# Designing a minibinder against sugar fermentation stimulation protein B

The target is sugar fermentation stimulation protein B, or possibly one domain of it. Its site runs along a helical stretch from P9 to K18, then across a second patch, from L32 to K47, that mixes helix and loop.

Target sequence: MEKFIDWHPADIIAGLRKKGTSLAAESRRNGLSSSTLANALTRPWPKGELIIAHALDTKPWIIWPSRYHDPVTHQFIDRTQMIRQKKESQ

Starting binder, 91 residues: GYTREEAEQLLEDMIELMADLLAALDAGAEADDPDAPQASHEVIRTLFYYMVRVIRRYGLREFARAAFERELARVGSASLERAKEEILRLA

Folding the sequences together gives this model.
């Protein structure tokens, strides 16, 4: 079954390099430690996914379709709507 | 397929990322965004085996050794030292 094929982490890393950036650079640019953004590669995290997708000039559901579709109904779920207005310091 | 140059660049990026991840895990660092997932060995394991394949396929053992040594000088991680040794042994 191959309906929802997520990008391999290596292809994400190589893609960012082709855009002149990296996970570490994008992590720092967004106020995170150098290693934080990489956790989106293996774990659902819509904020981190949106950062990566933006750097790749695409949408998170193109990179991780499995995270953005209901596993039973296959309906699209825009999980980026779960990101709230908590962008200011606490 | 990558060109040799692309494989070298990918390998450098993967080694740098592994170094940062292992240093963060060694320090017990918590996520600096409350919604971010915790650092996990899953990413490290994925990078580990893909690095072995890239090093083997493109004959990059000495290139990888140099890149690991640069990252070890930067982060000083015993975990990264062990990862370097195992990756180069398997490649």

The binder meets this site with its first two helices, the loop between them and its N-terminal end. Every structure and binding effect described here comes from computation, not measurement. Each step mutates the running best, initially the starting binder, and is compared with it. Mutations always refer to the binder.

## 1. Q38N

Does Q38N do anything to predicted binding? Yes, it strengthens it greatly.

In the binder's loop, Q38 only grazes the target's N39, and the shorter asparagine grazes N39 and R43. More happens nearby: the binder's D32 gains a hydrogen bond to the target's S33 and packs against T36, while the backbone of binder A39 bonds to the target's N39. The shorter amide may let the whole loop settle more closely. Q38N enters the running best.

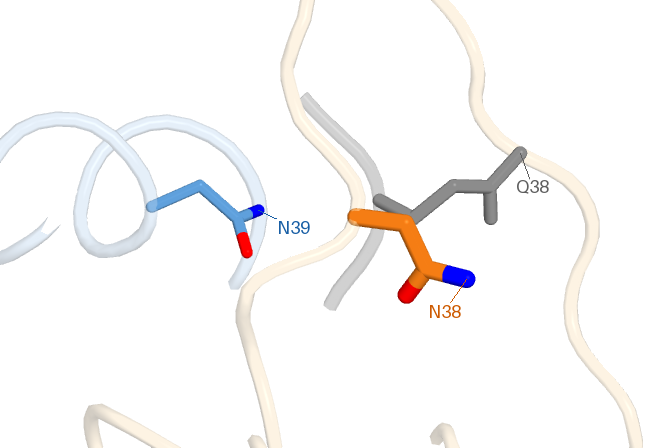
Q38N beside the target's N39, with the old side chain in gray, the new one in orange and target residues in blue. Here and below, any dashes link polar atoms that lie close in one sampled model; the text follows the consensus of the predictions, so the two can differ.

## 2. L10W+D32R+D35E

Is L10W+D32R+D35E a gain-of-affinity change? No, predicted affinity falls sharply.

On helix 1, tryptophan trades leucine's contacts with the target's A10 and I13 for one with A14. In the loop, arginine rests against the target's S33 but loses aspartate's hydrogen bonds to S33 and T36. Binder position 35 stays peripheral. A small carboxylate is a natural partner for those hydroxyls, though this step cannot apportion the blame. All three mutations are dropped.

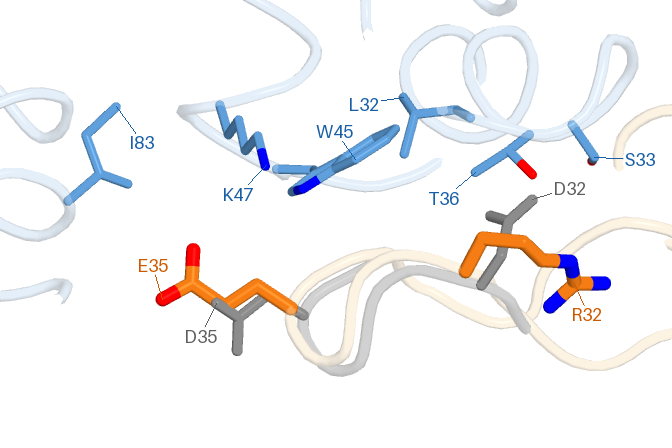
D32R and D35E with the target's L32, S33, T36, W45 and K47.

## 3. E16A+A31P+A66R

Does E16A+A31P+A66R compromise recognition of the target? No, modelled recognition improves.

Binder positions 16 and 66, on helices 1 and 3, have no lasting target contact before or after. The new loop proline brushes the target's T36 and N39. Binder D32 exchanges a hydrogen bond to the target's S33 for one from its own backbone to T36, and binder S40 gains one to the target's N39. Proline restricts the backbone and may steady the loop, but its contribution is not isolated. All three mutations join Q38N in the running best.

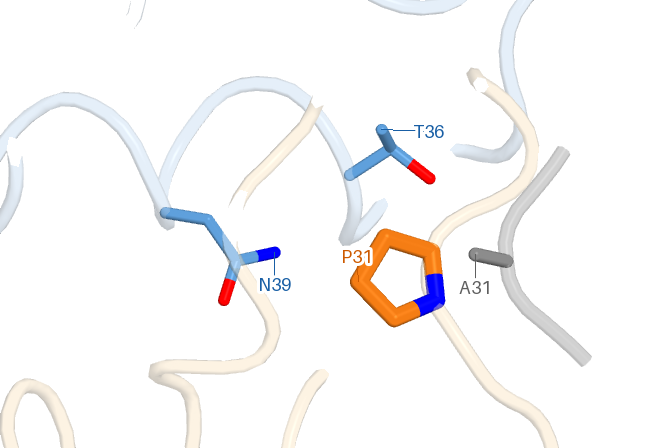
A31P beside the target's T36 and N39.

## 4. L17Y+P31N+E42D

Is predicted binding preserved, improved or reduced following L17Y+P31N+E42D? Reduced, by a wide margin.

Tyrosine on helix 1 keeps leucine's contact with the target's A38 and reaches L23. Asparagine adds a hydrogen bond to the target's N39, and aspartate on helix 2 keeps glutamate's contacts. However, both hydrogen bonds gained in step 3 disappear, as does binder E12's salt bridge to the target's R17. The larger ring or the freer loop may shift the fit. The set is discarded.

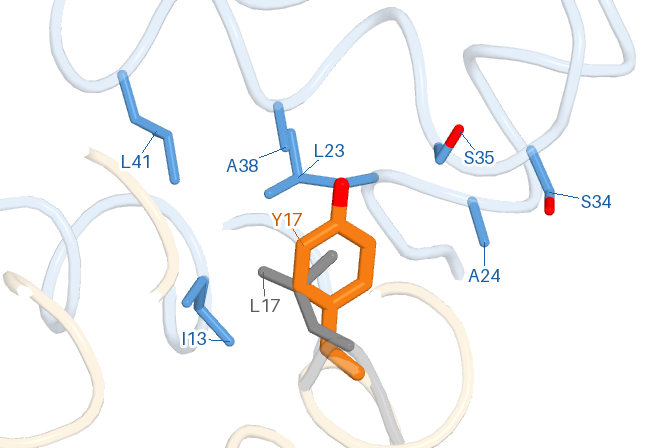
L17Y among the target's I13, L23, S35, A38 and L41.

## 5. E12D+L21Y+D32L

What is the computed verdict on E12D+L21Y+D32L? Strongly detrimental.

On helix 1, the shorter aspartate gives up the salt bridge to the target's R17. Tyrosine extends position 21's contacts from the target's S35 to A38 and N39, but binder S40 loses its bonds to N39. Leucine at binder position 32 still lies against the target's L32 and S33, yet the hydrogen bonds to S33 and T36 are gone. Extra packing apparently cannot repay these polar losses, and nothing is kept.

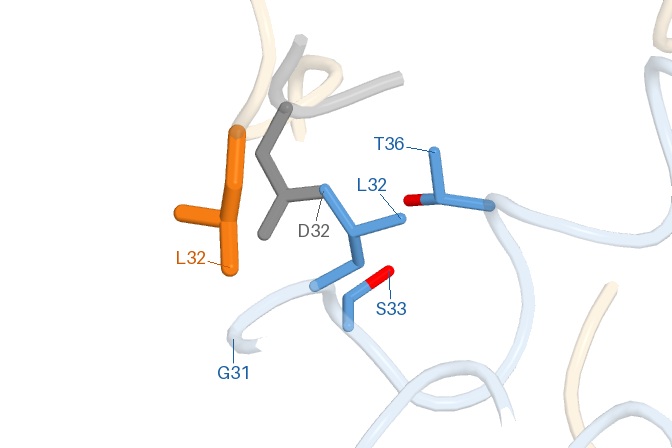
D32L with the target's G31, L32, S33 and T36.

## 6. Y2F+Q9E+L10Y

Does Y2F+Q9E+L10Y reduce binding to the target? Yes, it is predicted to.

Near the N-terminus, phenylalanine lacks the hydroxyl suited to bonding with the target's D11, and position 2 loses its contacts. Glutamate lies against the target's R17, as glutamine did. Tyrosine at position 10 leaves the target's A10 and I13 for A14 and R17, while binder E12 loses its salt bridge and D13 its packing on the target's I13. The ring may be displacing helix 1. The running best stands.

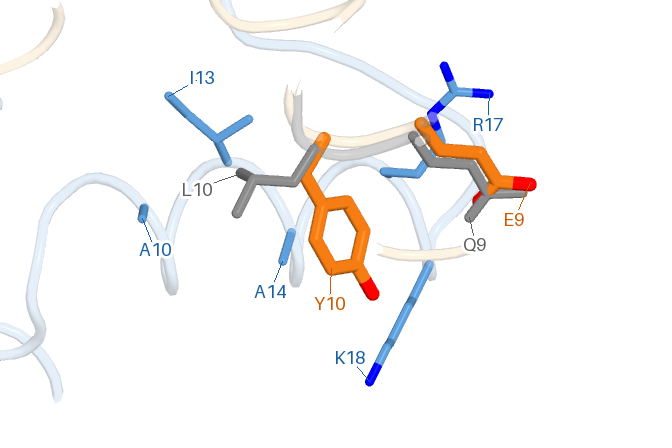
L10Y and Q9E with the target's A10, I13, A14, R17 and K18.

## 7. S40T

Does S40T do anything to predicted binding? Not really, it is about neutral.

At the start of helix 2, serine bonds to the target's N39 through both backbone and side chain. Threonine also carries a hydroxyl and keeps both bonds, so its extra methyl group seems tolerated. The running best retains serine.

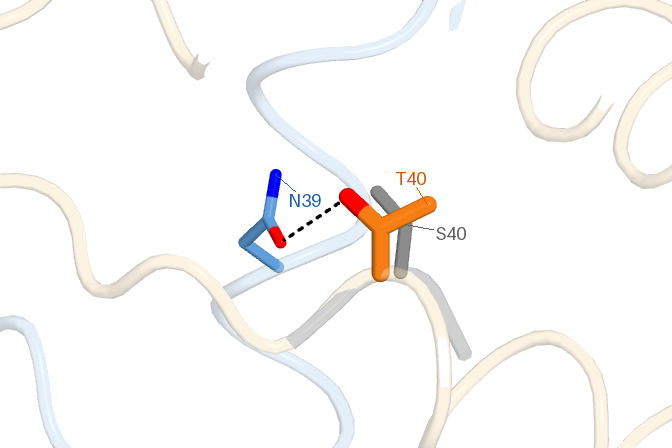
S40T beside the target's N39.

## 8. Q9E+F48H+R66A

Is Q9E+F48H+R66A a gain-of-affinity change? No, predicted affinity is essentially unchanged.

Glutamate adds a salt bridge to position 9's packing against the target's R17. Binder positions 48 and 66 stay clear of the target with either side chain. Other contacts come and go, including the loss of a hydrogen bond from binder S40 to the target's N39. The new charge pair brings no net benefit in this combination, which is set aside.

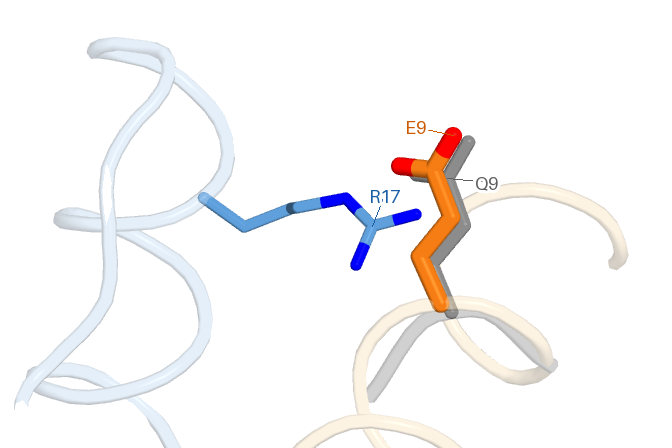
Q9E beside the target's R17.

## 9. E42D

Does E42D compromise recognition of the target? No, modelled recognition is about the same.

The shorter acid on helix 2 still packs against the target's T42 and pairs with R43, whose long, flexible side chain can probably accommodate either length. This suggests that the loss in step 4 owes more to L17Y or P31N. Glutamate stays.

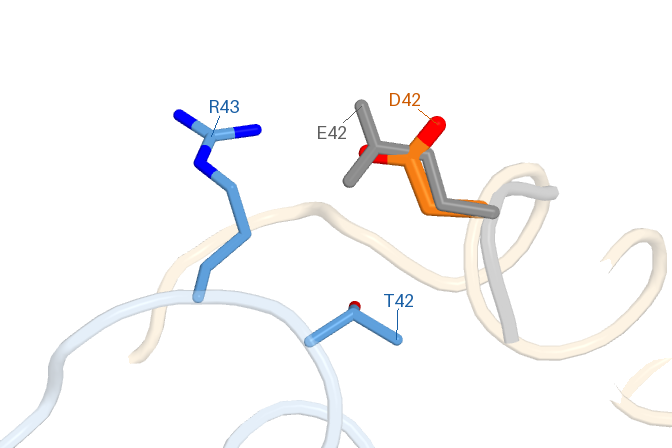
E42D with the target's T42 and R43.

## 10. D33N+A36I+E42M

Is predicted binding preserved, improved or reduced following D33N+A36I+E42M? Reduced.

In the loop, binder D33 packs against the target's W45 and K47 and forms a salt bridge with that lysine. Neutral asparagine keeps none of this, and neighboring D32 loses its hold on the target's L32 and S33. Isoleucine adds the target's T36 to alanine's contact with W45, while methionine touches T42 and R43 without a salt bridge. The loosened loop is a plausible cause, though unproven. None of the three is kept.

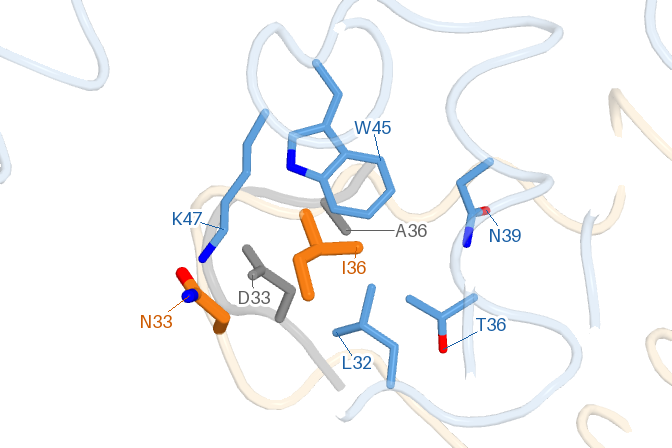
A36I and D33N with the target's L32, T36, N39, W45 and K47.

## 11. Q9E

What is the computed verdict on Q9E alone? Neutral.

Glutamate packs against the target's R17 just as glutamine does, this time without a salt bridge. Binder E12 and D13 already pair with that arginine, so a third acid may have little to offer. Glutamine remains.

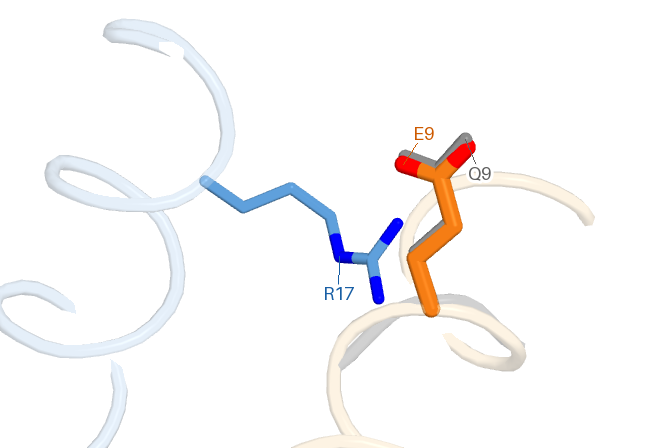
Q9E next to the target's R17.

## 12. M14V+P37W+V43Y

Does M14V+P37W+V43Y reduce binding to the target? Yes, predicted binding drops steeply.

The variant cannot be placed reliably on the target, so its contacts are unknown. Beforehand, M14 on helix 1 skims the target's I13, the loop's P37 nestles against N39, R43 and W45, and V43 on helix 2 meets T42. Two large aromatics may overcrowd these close fits, or the changes may disturb the binder's own shape. The variant is dropped.

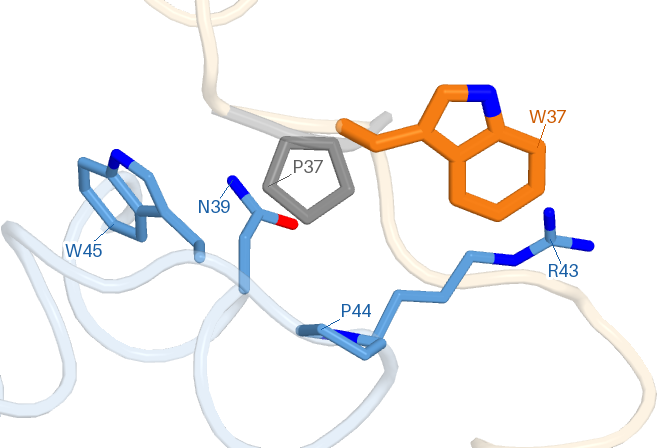
P37W with the target's N39, R43, P44 and W45.

## 13. L10W

Does L10W alone do anything to predicted binding? Yes, it weakens it greatly.

The contacts do not explain this: tryptophan keeps leucine's packing against the target's A10 and I13 and even adds a hydrogen bond to the backbone of A10. Still, all three variants with an aromatic here fare worse, which suggests that a rigid ring fits poorly against this helix. L10W could account for much of the loss in step 2. Leucine stays.

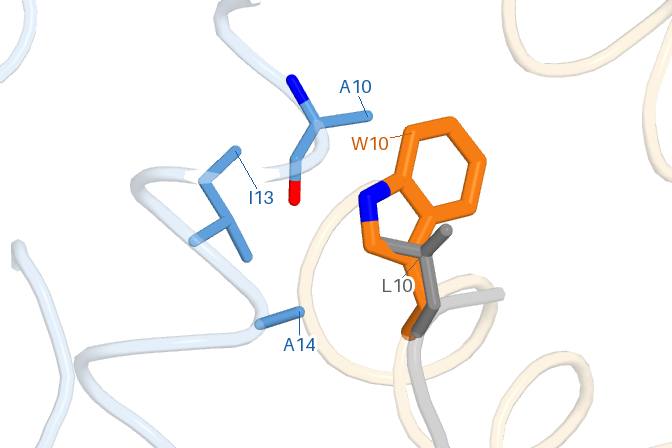
L10W with the target's A10, I13 and A14.

## 14. D13R+D35V+N38E

Is D13R+D35V+N38E a gain-of-affinity change? No, predicted affinity is far lower.

No trustworthy arrangement of the complex emerges. In the running best, D13 on helix 1 packs against the target's I13 and pairs with R17, so arginine would bring like charges together. The loop's D35 and N38 touch the target only lightly, but step 1 shows that position 38 is sensitive. Repulsion and a disturbed loop are both possible, and the set is discarded.

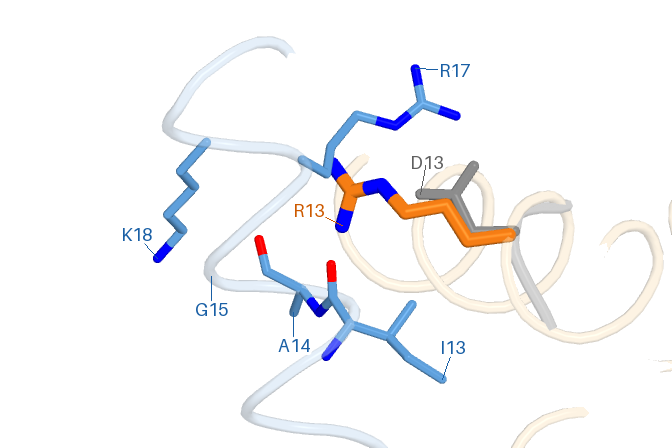
D13R laid onto the earlier design's pose, with the target's I13, A14, R17 and K18.

## 15. Y2L

Does Y2L compromise recognition of the target? No, modelled recognition is largely unaffected.

Leucine loses tyrosine's hydrogen bond to the target's D11 and its packing against A14, so these contacts appear dispensable. With Q9E also neutral alone, L10Y becomes the likeliest cause of the loss in step 6. The running best keeps Y2.

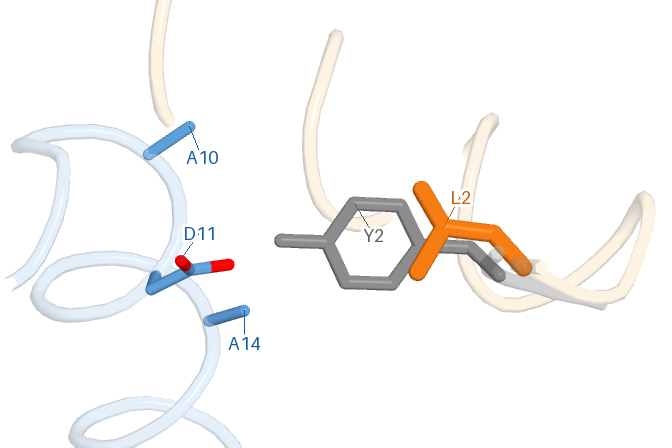
Y2L with the target's A10, D11 and A14.

## 16. E42T

Is predicted binding preserved, improved or reduced following E42T? Preserved.

Threonine still packs against the target's T42 but cannot form a salt bridge with R43. That charge pair evidently adds little, perhaps because water competes for it. This points toward the loop mutations as the source of the loss in step 10. E42T is not adopted.

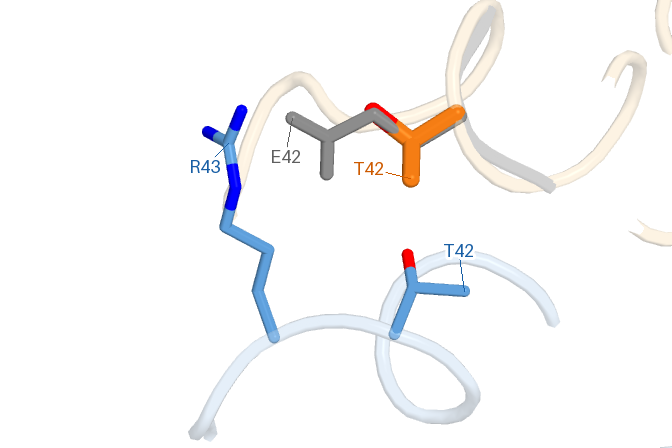
E42T with the target's T42 and R43.

## 17. P31A+N38Q+R66A

What is the computed verdict on P31A+N38Q+R66A? Heavily detrimental.

These reversions leave only E16A distinguishing the variant from the start. Alanine loses proline's light contacts with the target's T36 and N39, while glutamine still grazes N39. Binder D32 regains a hydrogen bond to the target's S33 but loses its packing there and its backbone bond to T36, and binder D33 leaves the target's W45. Since R66A was part of a neutral change in step 8, the two loop reversions are the likelier cause. The running best stands.

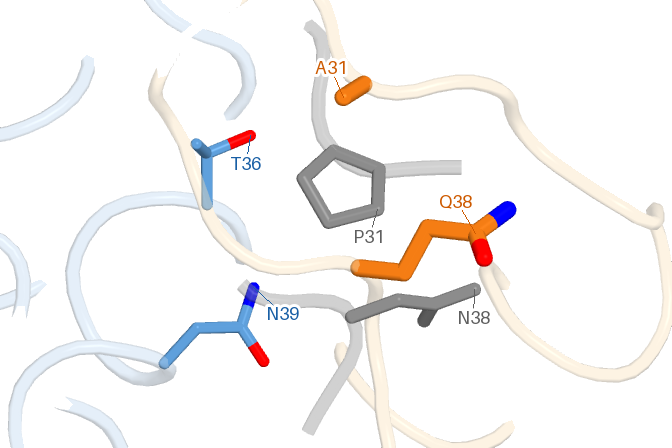
P31A and N38Q with the target's T36 and N39.

## What this target wants

The best design overall comes from step 3. It carries E16A+A31P+Q38N+A66R and is predicted to bind far better than the start, with a confidently modelled interface.

Final sequence: GYTREEAEQLLEDMIALMADLLAALDAGAEPDDPDAPNASHEVIRTLFYYMVRVIRRYGLREFARRAFERELARVGSASLERAKEEILRLA

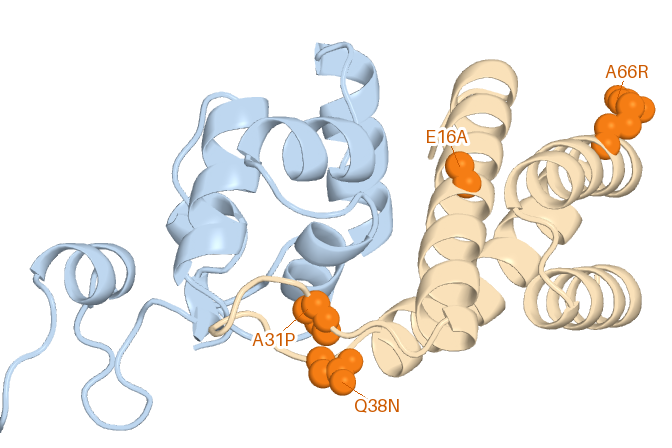
The final complex, with the target in pale blue, the binder in pale orange and side chains that differ from the start as orange spheres.

The predictions favor a compact, well-seated binder loop. Asparagine at position 38 is the one improvement shown in isolation, and proline at 31 probably helps. They also favor aspartate at 32 for the target's S33 and T36, aspartate at 33 for its K47, and the small A36 and P37 against its W45, although these were only changed in combinations. At binder position 40, either serine or threonine supplies a hydroxyl for the target's N39.

On helix 1, the predictions favor leucine at 10 against the target's A10 and I13 and, less certainly, the acids E12 and D13 facing its R17. Binder positions 2, 9 and 42 tolerate the single substitutions tried.

They disfavor aromatics at position 10 most clearly. Combinations that put rings at 17, 21, 37 or 43, or remove the charge of D13, D32 or D33, also fare worse. In these models, an added contact is no guarantee of tighter binding, and a small change that seems to seat the loop better is worth more than a larger side chain.